The target is an acyl carrier protein from Pseudomonas.

Target sequence: MNRNEIQQHVFNTIGRILVDKSEIHEDSSFKDLMLDEDDVNELFKQLQDDYGFEFPAAVKLRAVEKPEELILPMLVDLILMLKKDQPKRSGEKTEGTSKE

Starting nanobody (VHH), numbered sequentially along the chain: QVQLVESGGGLVQAGGSLRLSCAASGRGFRIDPMGWFRQAPGKERDIVAAINWETGTTYYADSVKGRFTISRDNAKNTVYLQMNSLKPEDTAVYYCNAVVQYPGEEDLDSSWGQGTQVTVSS

Every structure and binding outcome here comes from computation, and none has been measured.

The first trial is G35R, and for this variant we'd expect binding to be far weaker than the starting design's. The binder's G35, in CDR1, only grazes the target's M81. With arginine there, no reliable pose emerges, which suggests that a long, charged side chain cannot fit beside the methionine. The starting design remains the incumbent.

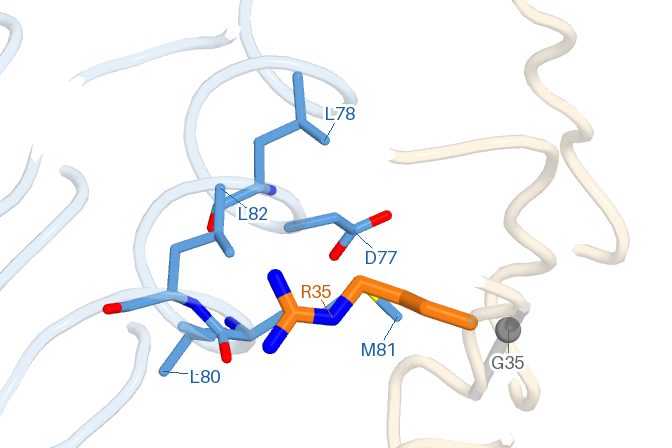
G35R laid onto the earlier pose near the target's D77, L80 and M81, with the old side chain gray, the new one orange and target residues blue. Here and below, any dashes link polar atoms that lie close in one sampled model; the text goes by what most predictions agree on, which may be fewer bonds.

Against the incumbent, the T57A variant roughly ties on predicted affinity. In CDR2, T57 lightly brushes the target's I71 and M74, and alanine still brushes M74. The threonine's hydroxyl and extra methyl apparently contribute little. With nothing gained, T57 stays.

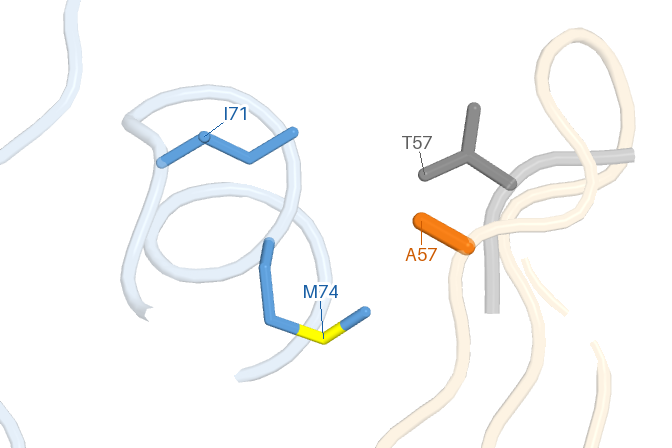
T57A beside the target's I71 and M74.

After P33K+A50G, the binder likely binds far more loosely. P33 in CDR1 rests against the target's D77, L80 and M81, and A50 in CDR2 also lies against M81. The variant has no dependable pose. Both edits disturb the nonpolar surface around M81, one adding charge and the other removing a methyl, but this trial cannot separate their effects. Neither is kept.

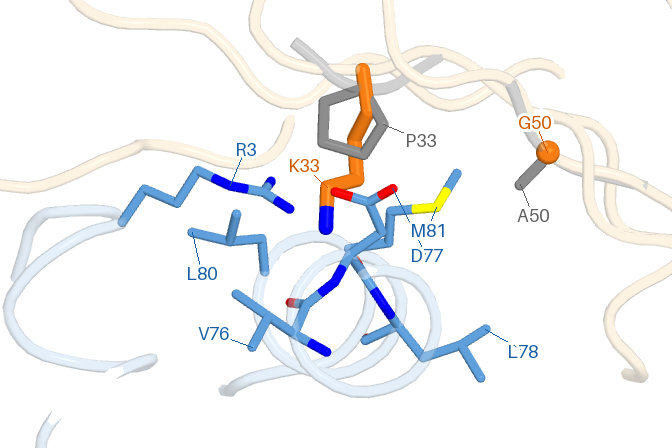
P33K+A50G laid onto the earlier pose, near the target's D77, L80 and M81.

Variant Y59G+E106D shows a predicted loss in affinity. The binder's Y59, in CDR2, packs against the target's V59, whereas glycine only skims the target's M74. In CDR3, E106 sits near the like-charged target residue E5, while the shorter aspartate lightly touches M1 and N2. The binder's S110 gains packing on M81, but its L108 loses a backbone hydrogen bond to M1. Lost packing and a loosened CDR3 could both contribute, and the pair is dropped.

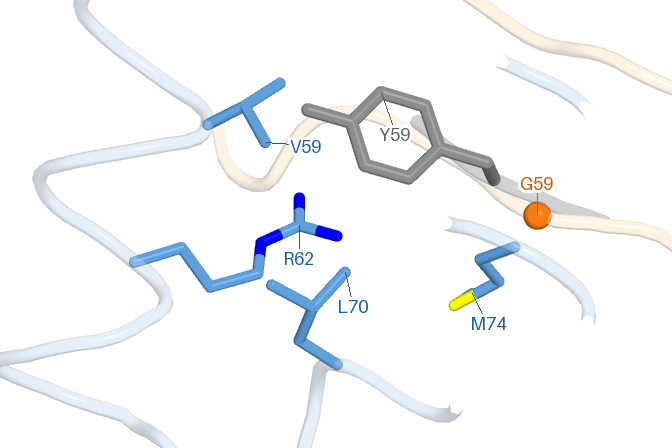
Y59G among the target's V59, R62, L70 and M74.

What P33K alone produces is much weaker predicted binding. The proline's contacts with the target's D77, L80 and M81 again give way to an uncertain pose. Lysine might seem a natural partner for D77, but its length and charge probably suit the neighboring leucine and methionine poorly. This edit is enough to account for the earlier result with A50G, whose own effect remains unknown. P33 stays.

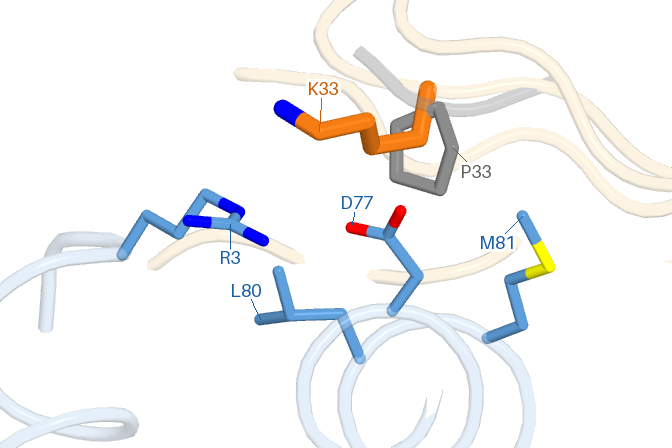
P33K near the target's R3, D77, L80 and M81.

If A50K+L108V goes ahead, the incumbent is expected to be the better binder. The variant docks differently. Where A50 simply packed against the target's M81, lysine also hydrogen-bonds to the backbone of L80, M81 and K83 and forms a salt bridge with D85. In CDR3, L108 had a backbone hydrogen bond with the target's M1 and lay against N2, R3 and L80; valine merely grazes P56, A58 and V59. The new polar contacts seem not to repay the loss of the original arrangement, and both edits are discarded.

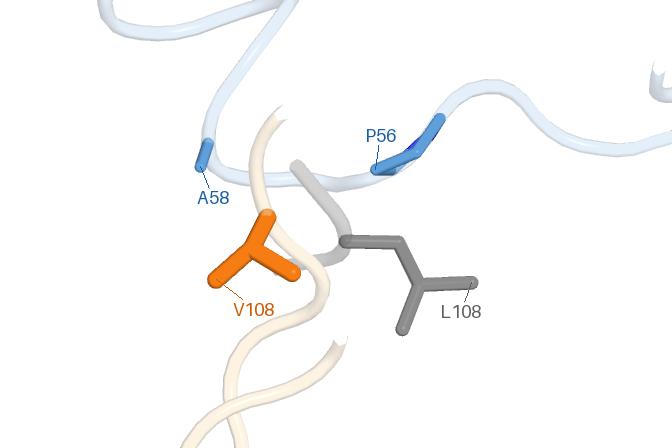
L108V near the target's P56 and A58, with the old binder laid onto the new pose.

For the Y59D variant, we'd expect binding to be stronger than the incumbent's. Aspartate gives up the tyrosine's packing on the target's V59, but forms a salt bridge with R62 and lies against M74. Elsewhere, the binder's D62 pairs with the target's K66, N97 hydrogen-bonds to the backbone of M81, and S110 packs against M81. The binder's D32 and K65 move clear of the like-charged D77 and R62, respectively, although P33 loses contact with L80. An acid facing this basic patch plausibly settles the whole interface. Y59D becomes the incumbent.

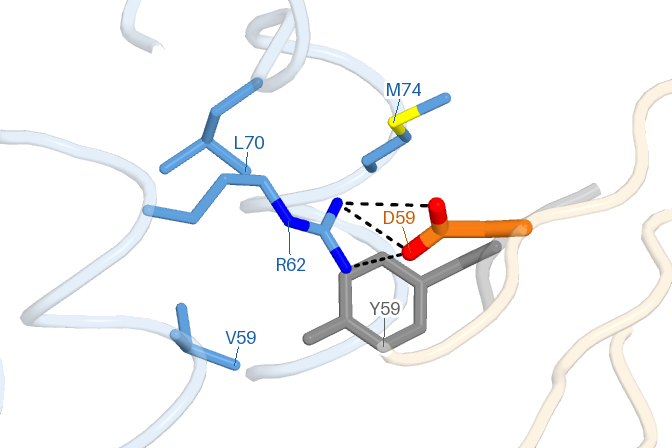
Y59D among the target's V59, R62, L70 and M74.

Against the new incumbent, the D109E variant loses on predicted affinity. D109 in CDR3 sits near the target's D85, a pairing of like charges, and glutamate makes no lasting target contact. Relieving that repulsion might have helped, so the contacts do not explain the loss. D109 stays.

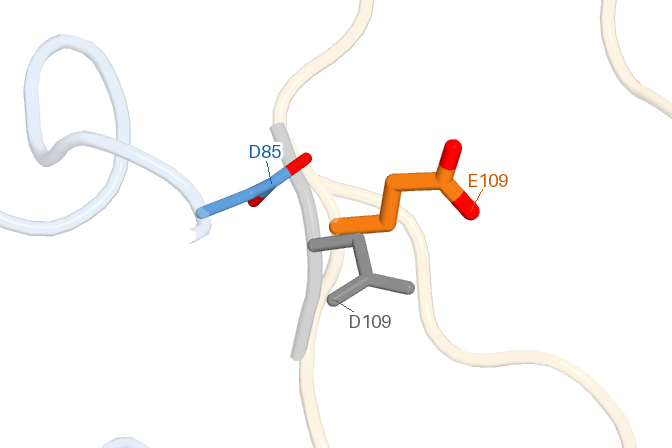
D109E and the target's D85.

After N97Y, the binder likely binds far more loosely. N97 in CDR3 both packs against the target's M81 and hydrogen-bonds to its backbone. Tyrosine leaves the complex without a credible pose, probably because the ring is too large for a site that suits a compact amide. The edit is dropped.

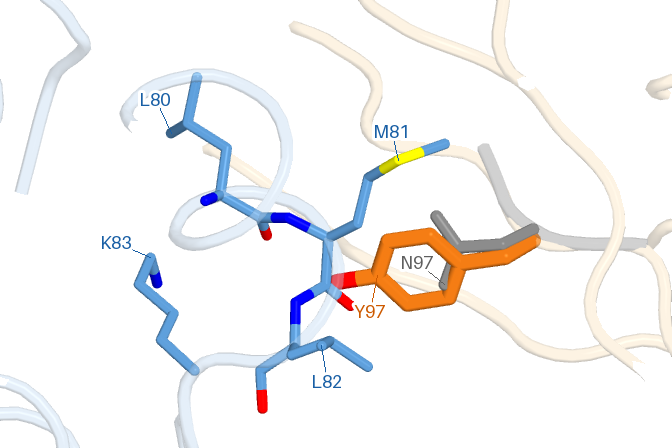
N97Y laid onto the earlier pose, near the target's L80, M81, L82 and K83.

Variant N52D shows a large predicted loss in affinity. N52 in CDR2 hydrogen-bonds to the target's D77, and with aspartate no convincing pose is found. The shape hardly changes, but a hydrogen-bond donor becomes a negative charge facing another, so repulsion is the likely cause. N52 is retained.

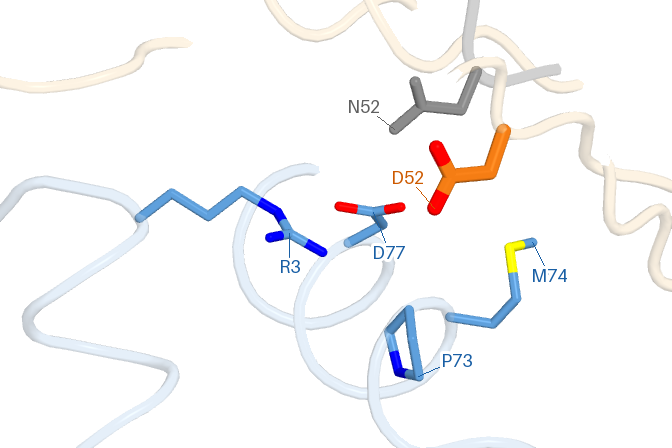
N52D near the target's R3, M74 and D77.

What D59T produces is much weaker predicted binding. Threonine preserves the packing against the target's M74 but cannot form the salt bridge with R62, and the binder's D62 also loses its pairing with K66. New contacts, from the binder's P33 to L80 and from the backbone of its E106 to M1, do not compensate. The comparison points to charge as the main value of D59, which stays.

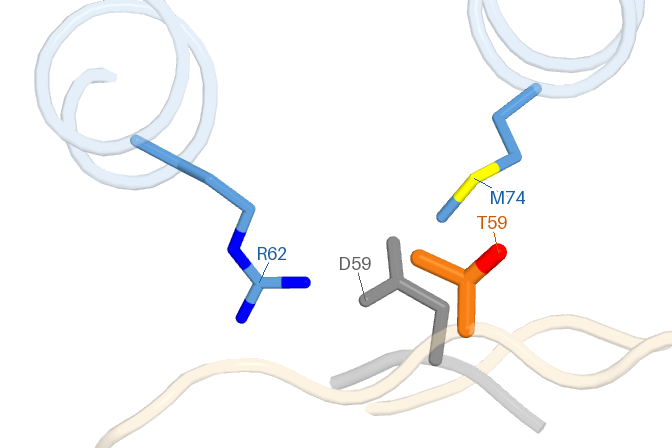
D59T beside the target's R62 and M74.

If S110N goes ahead, the incumbent is expected to remain the stronger binder. S110 in CDR3 packs against the target's M81 and hydrogen-bonds to its backbone. Asparagine keeps the packing but bonds to the backbone of L80 and K83 instead. The binder's P33 regains L80, while its D32 returns to the vicinity of the like-charged D77. The larger side chain may nudge the binder into a less favorable position, and it is not adopted.

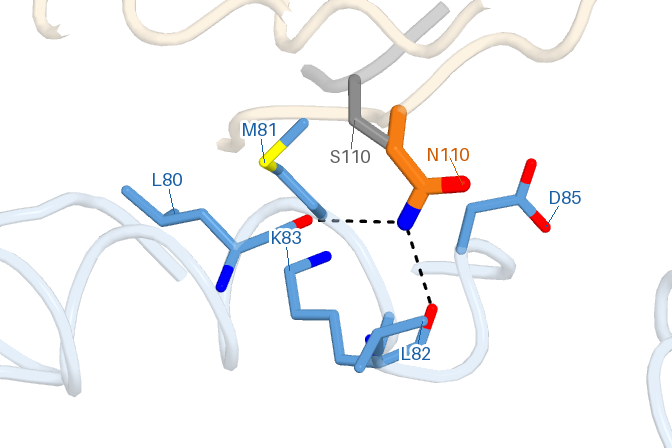
S110N near the target's L80, M81 and K83.

For the N52S+S110R variant, we'd expect binding to be far weaker than the incumbent's. Serine at 52 scarcely reaches the target's D77, losing the hydrogen bond. Arginine at 110 lies along L80, M81 and K83, trades the bond to the M81 backbone for one to K83, and forms a salt bridge with D85, but also brings its charge close to K83. The binder's L108 loses its packing on L80 and its backbone bond to K83. The arginine may be displacing its neighbor, though either edit could be responsible. Both are dropped.

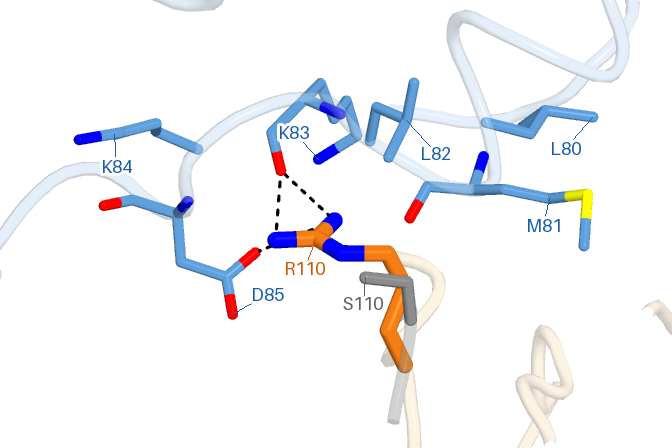
S110R near the target's L80, M81, K83 and D85.

Against the incumbent, the E106S variant loses on predicted affinity. The binder's E106 now only grazes the target's N2, and serine grazes M1 and N2. Such faint contacts offer no explanation, and E106 stays.

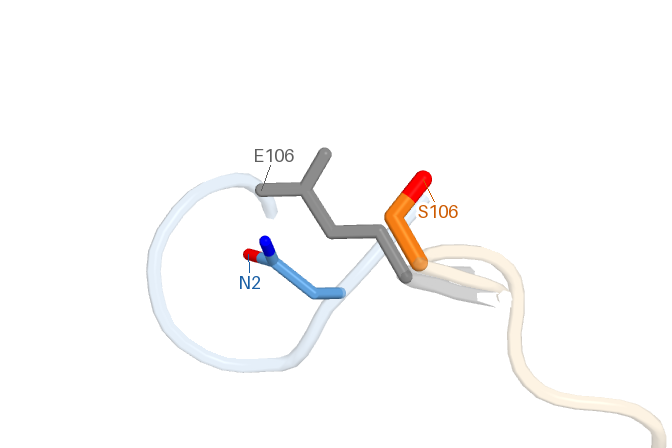
E106S beside the target's N2.

After N97R+D109F, the binder likely binds much more loosely, and in a different pose. Arginine at 97 abandons the packing and backbone bond at the target's M81 for a salt bridge with D77. Phenylalanine at 109, replacing the aspartate near D85, lies against M74, D77, L78 and M81. These contacts look attractive individually, but they belong to a rearranged complex. The loss is consistent with position 97 needing a small side chain, although the edits are not separated here. Neither is kept.

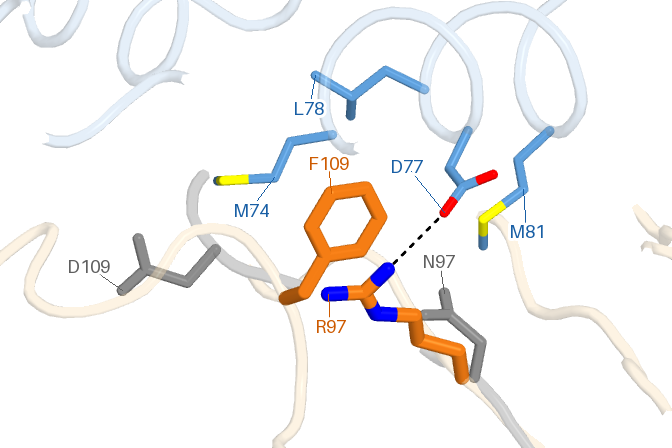
N97R+D109F near the target's M74, D77, L78 and M81, with the old binder laid onto the new pose.

Variant P33V shows a predicted gain in affinity. Valine packs against the target's D77 and M81, just as proline does. Next door, the binder's D32 gains a salt bridge with R3, despite approaching the like-charged D77, while N52 loses its hydrogen bond to D77. Unlike lysine, valine keeps the position compact and nonpolar, and removing the proline ring may let CDR1 adjust toward R3. The N52 hydrogen bond appears dispensable, which supports repulsion as the trouble with N52D. P33V joins Y59D in the incumbent.

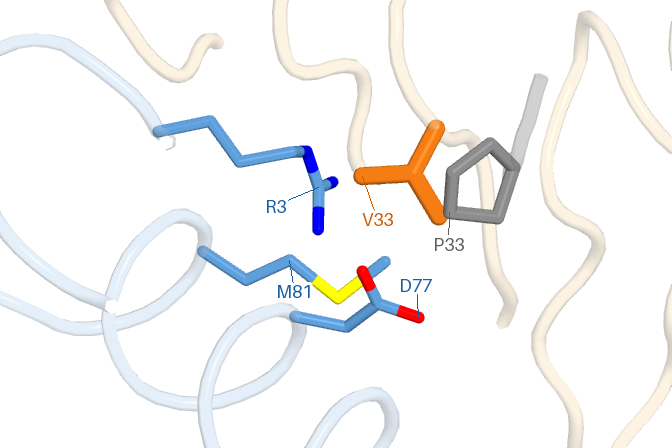
P33V near the target's R3, D77 and M81.

What M34S+D109Y produces is tighter predicted binding. M34 in CDR1 only brushes the target's M81, and serine makes no persistent target contact; in this comparison, neither aspartate nor tyrosine at 109 does so either. The changes appear elsewhere. In the binder's framework, D46 gains hydrogen bonds to the backbone of the target's A57 and A58, and I47 shifts from L78 to P56. The binder's V33 loses its packing on M81, and E106 moves clear of the like-charged E5. The benefit seems to come indirectly, from a reseating of the binder, and cannot be assigned to either edit. Both enter the incumbent.

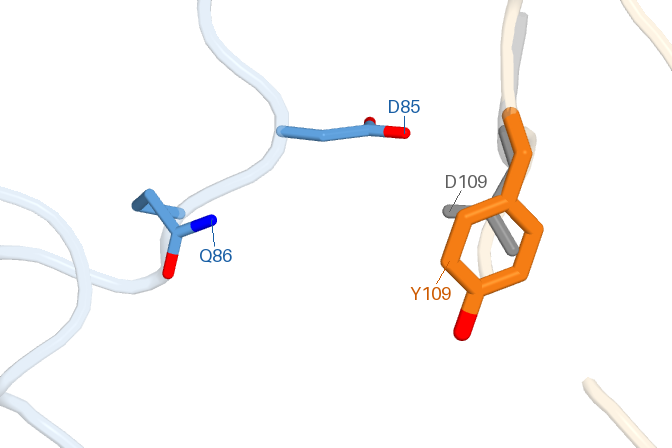
D109Y with the target's D85 and Q86.

If G35L+D107E goes ahead, the incumbent is expected to be by far the better binder. G35 lies just within reach of the target's M81. D107 in CDR3 packs against the target's M1 and hydrogen-bonds to its backbone, close to the like-charged E5. The variant yields no trustworthy pose. Crowding at 35 would agree with the G35R result, but the longer acid at 107 may also disturb the hold on M1. Both edits are discarded.

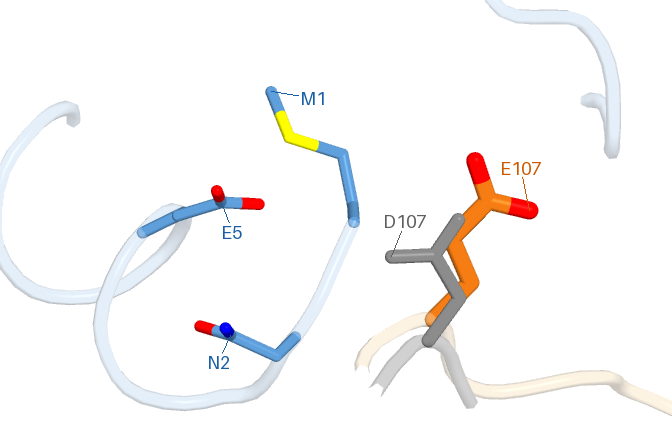
D107E laid onto the earlier pose, near the target's M1, N2 and E5.

The best design overall carries P33V+M34S+Y59D+D109Y. It has a confidently modelled interface and is predicted to bind far better than the starting nanobody.

Final sequence: QVQLVESGGGLVQAGGSLRLSCAASGRGFRIDVSGWFRQAPGKERDIVAAINWETGTTDYADSVKGRFTISRDNAKNTVYLQMNSLKPEDTAVYYCNAVVQYPGEEDLYSSWGQGTQVTVSS

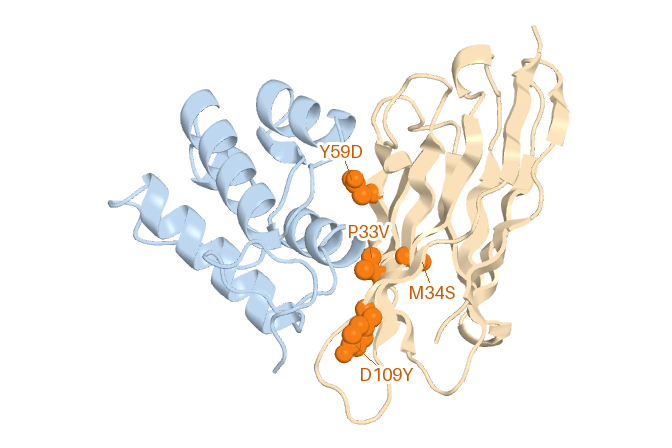
The final complex, with the target pale blue, the binder pale orange and the side chains that differ from the start as orange spheres.

The predictions favor a binder that fits closely around the target's L80, M81 and L82. The binder's F37, V99, L108 and W112 supply nonpolar packing there, while the small, polar N97 and S110 hydrogen-bond to the M81 backbone. Position 33 does best with compact, nonpolar valine, and position 35 with glycine. On either side, backbone hydrogen bonds extend the interface, from the binder's D107 and L108 to the target's M1, and from its D46 to A57 and A58. The latter arrive with S34 and Y109, which are supported only as a pair.

The predictions also favor matched charges. The clearest need is an acid at binder position 59 facing the target's R62, accompanied by the binder's D62 against K66, K65 against E69 and D32 against R3. They disfavor an acid at 52 facing the target's D77, lysine at 33, and larger side chains at 35, 97 or 110. A new salt bridge or hydrophobic contact is a poor bargain in these models when it comes at the cost of the close fit around M81 and the hold on the target's N-terminus.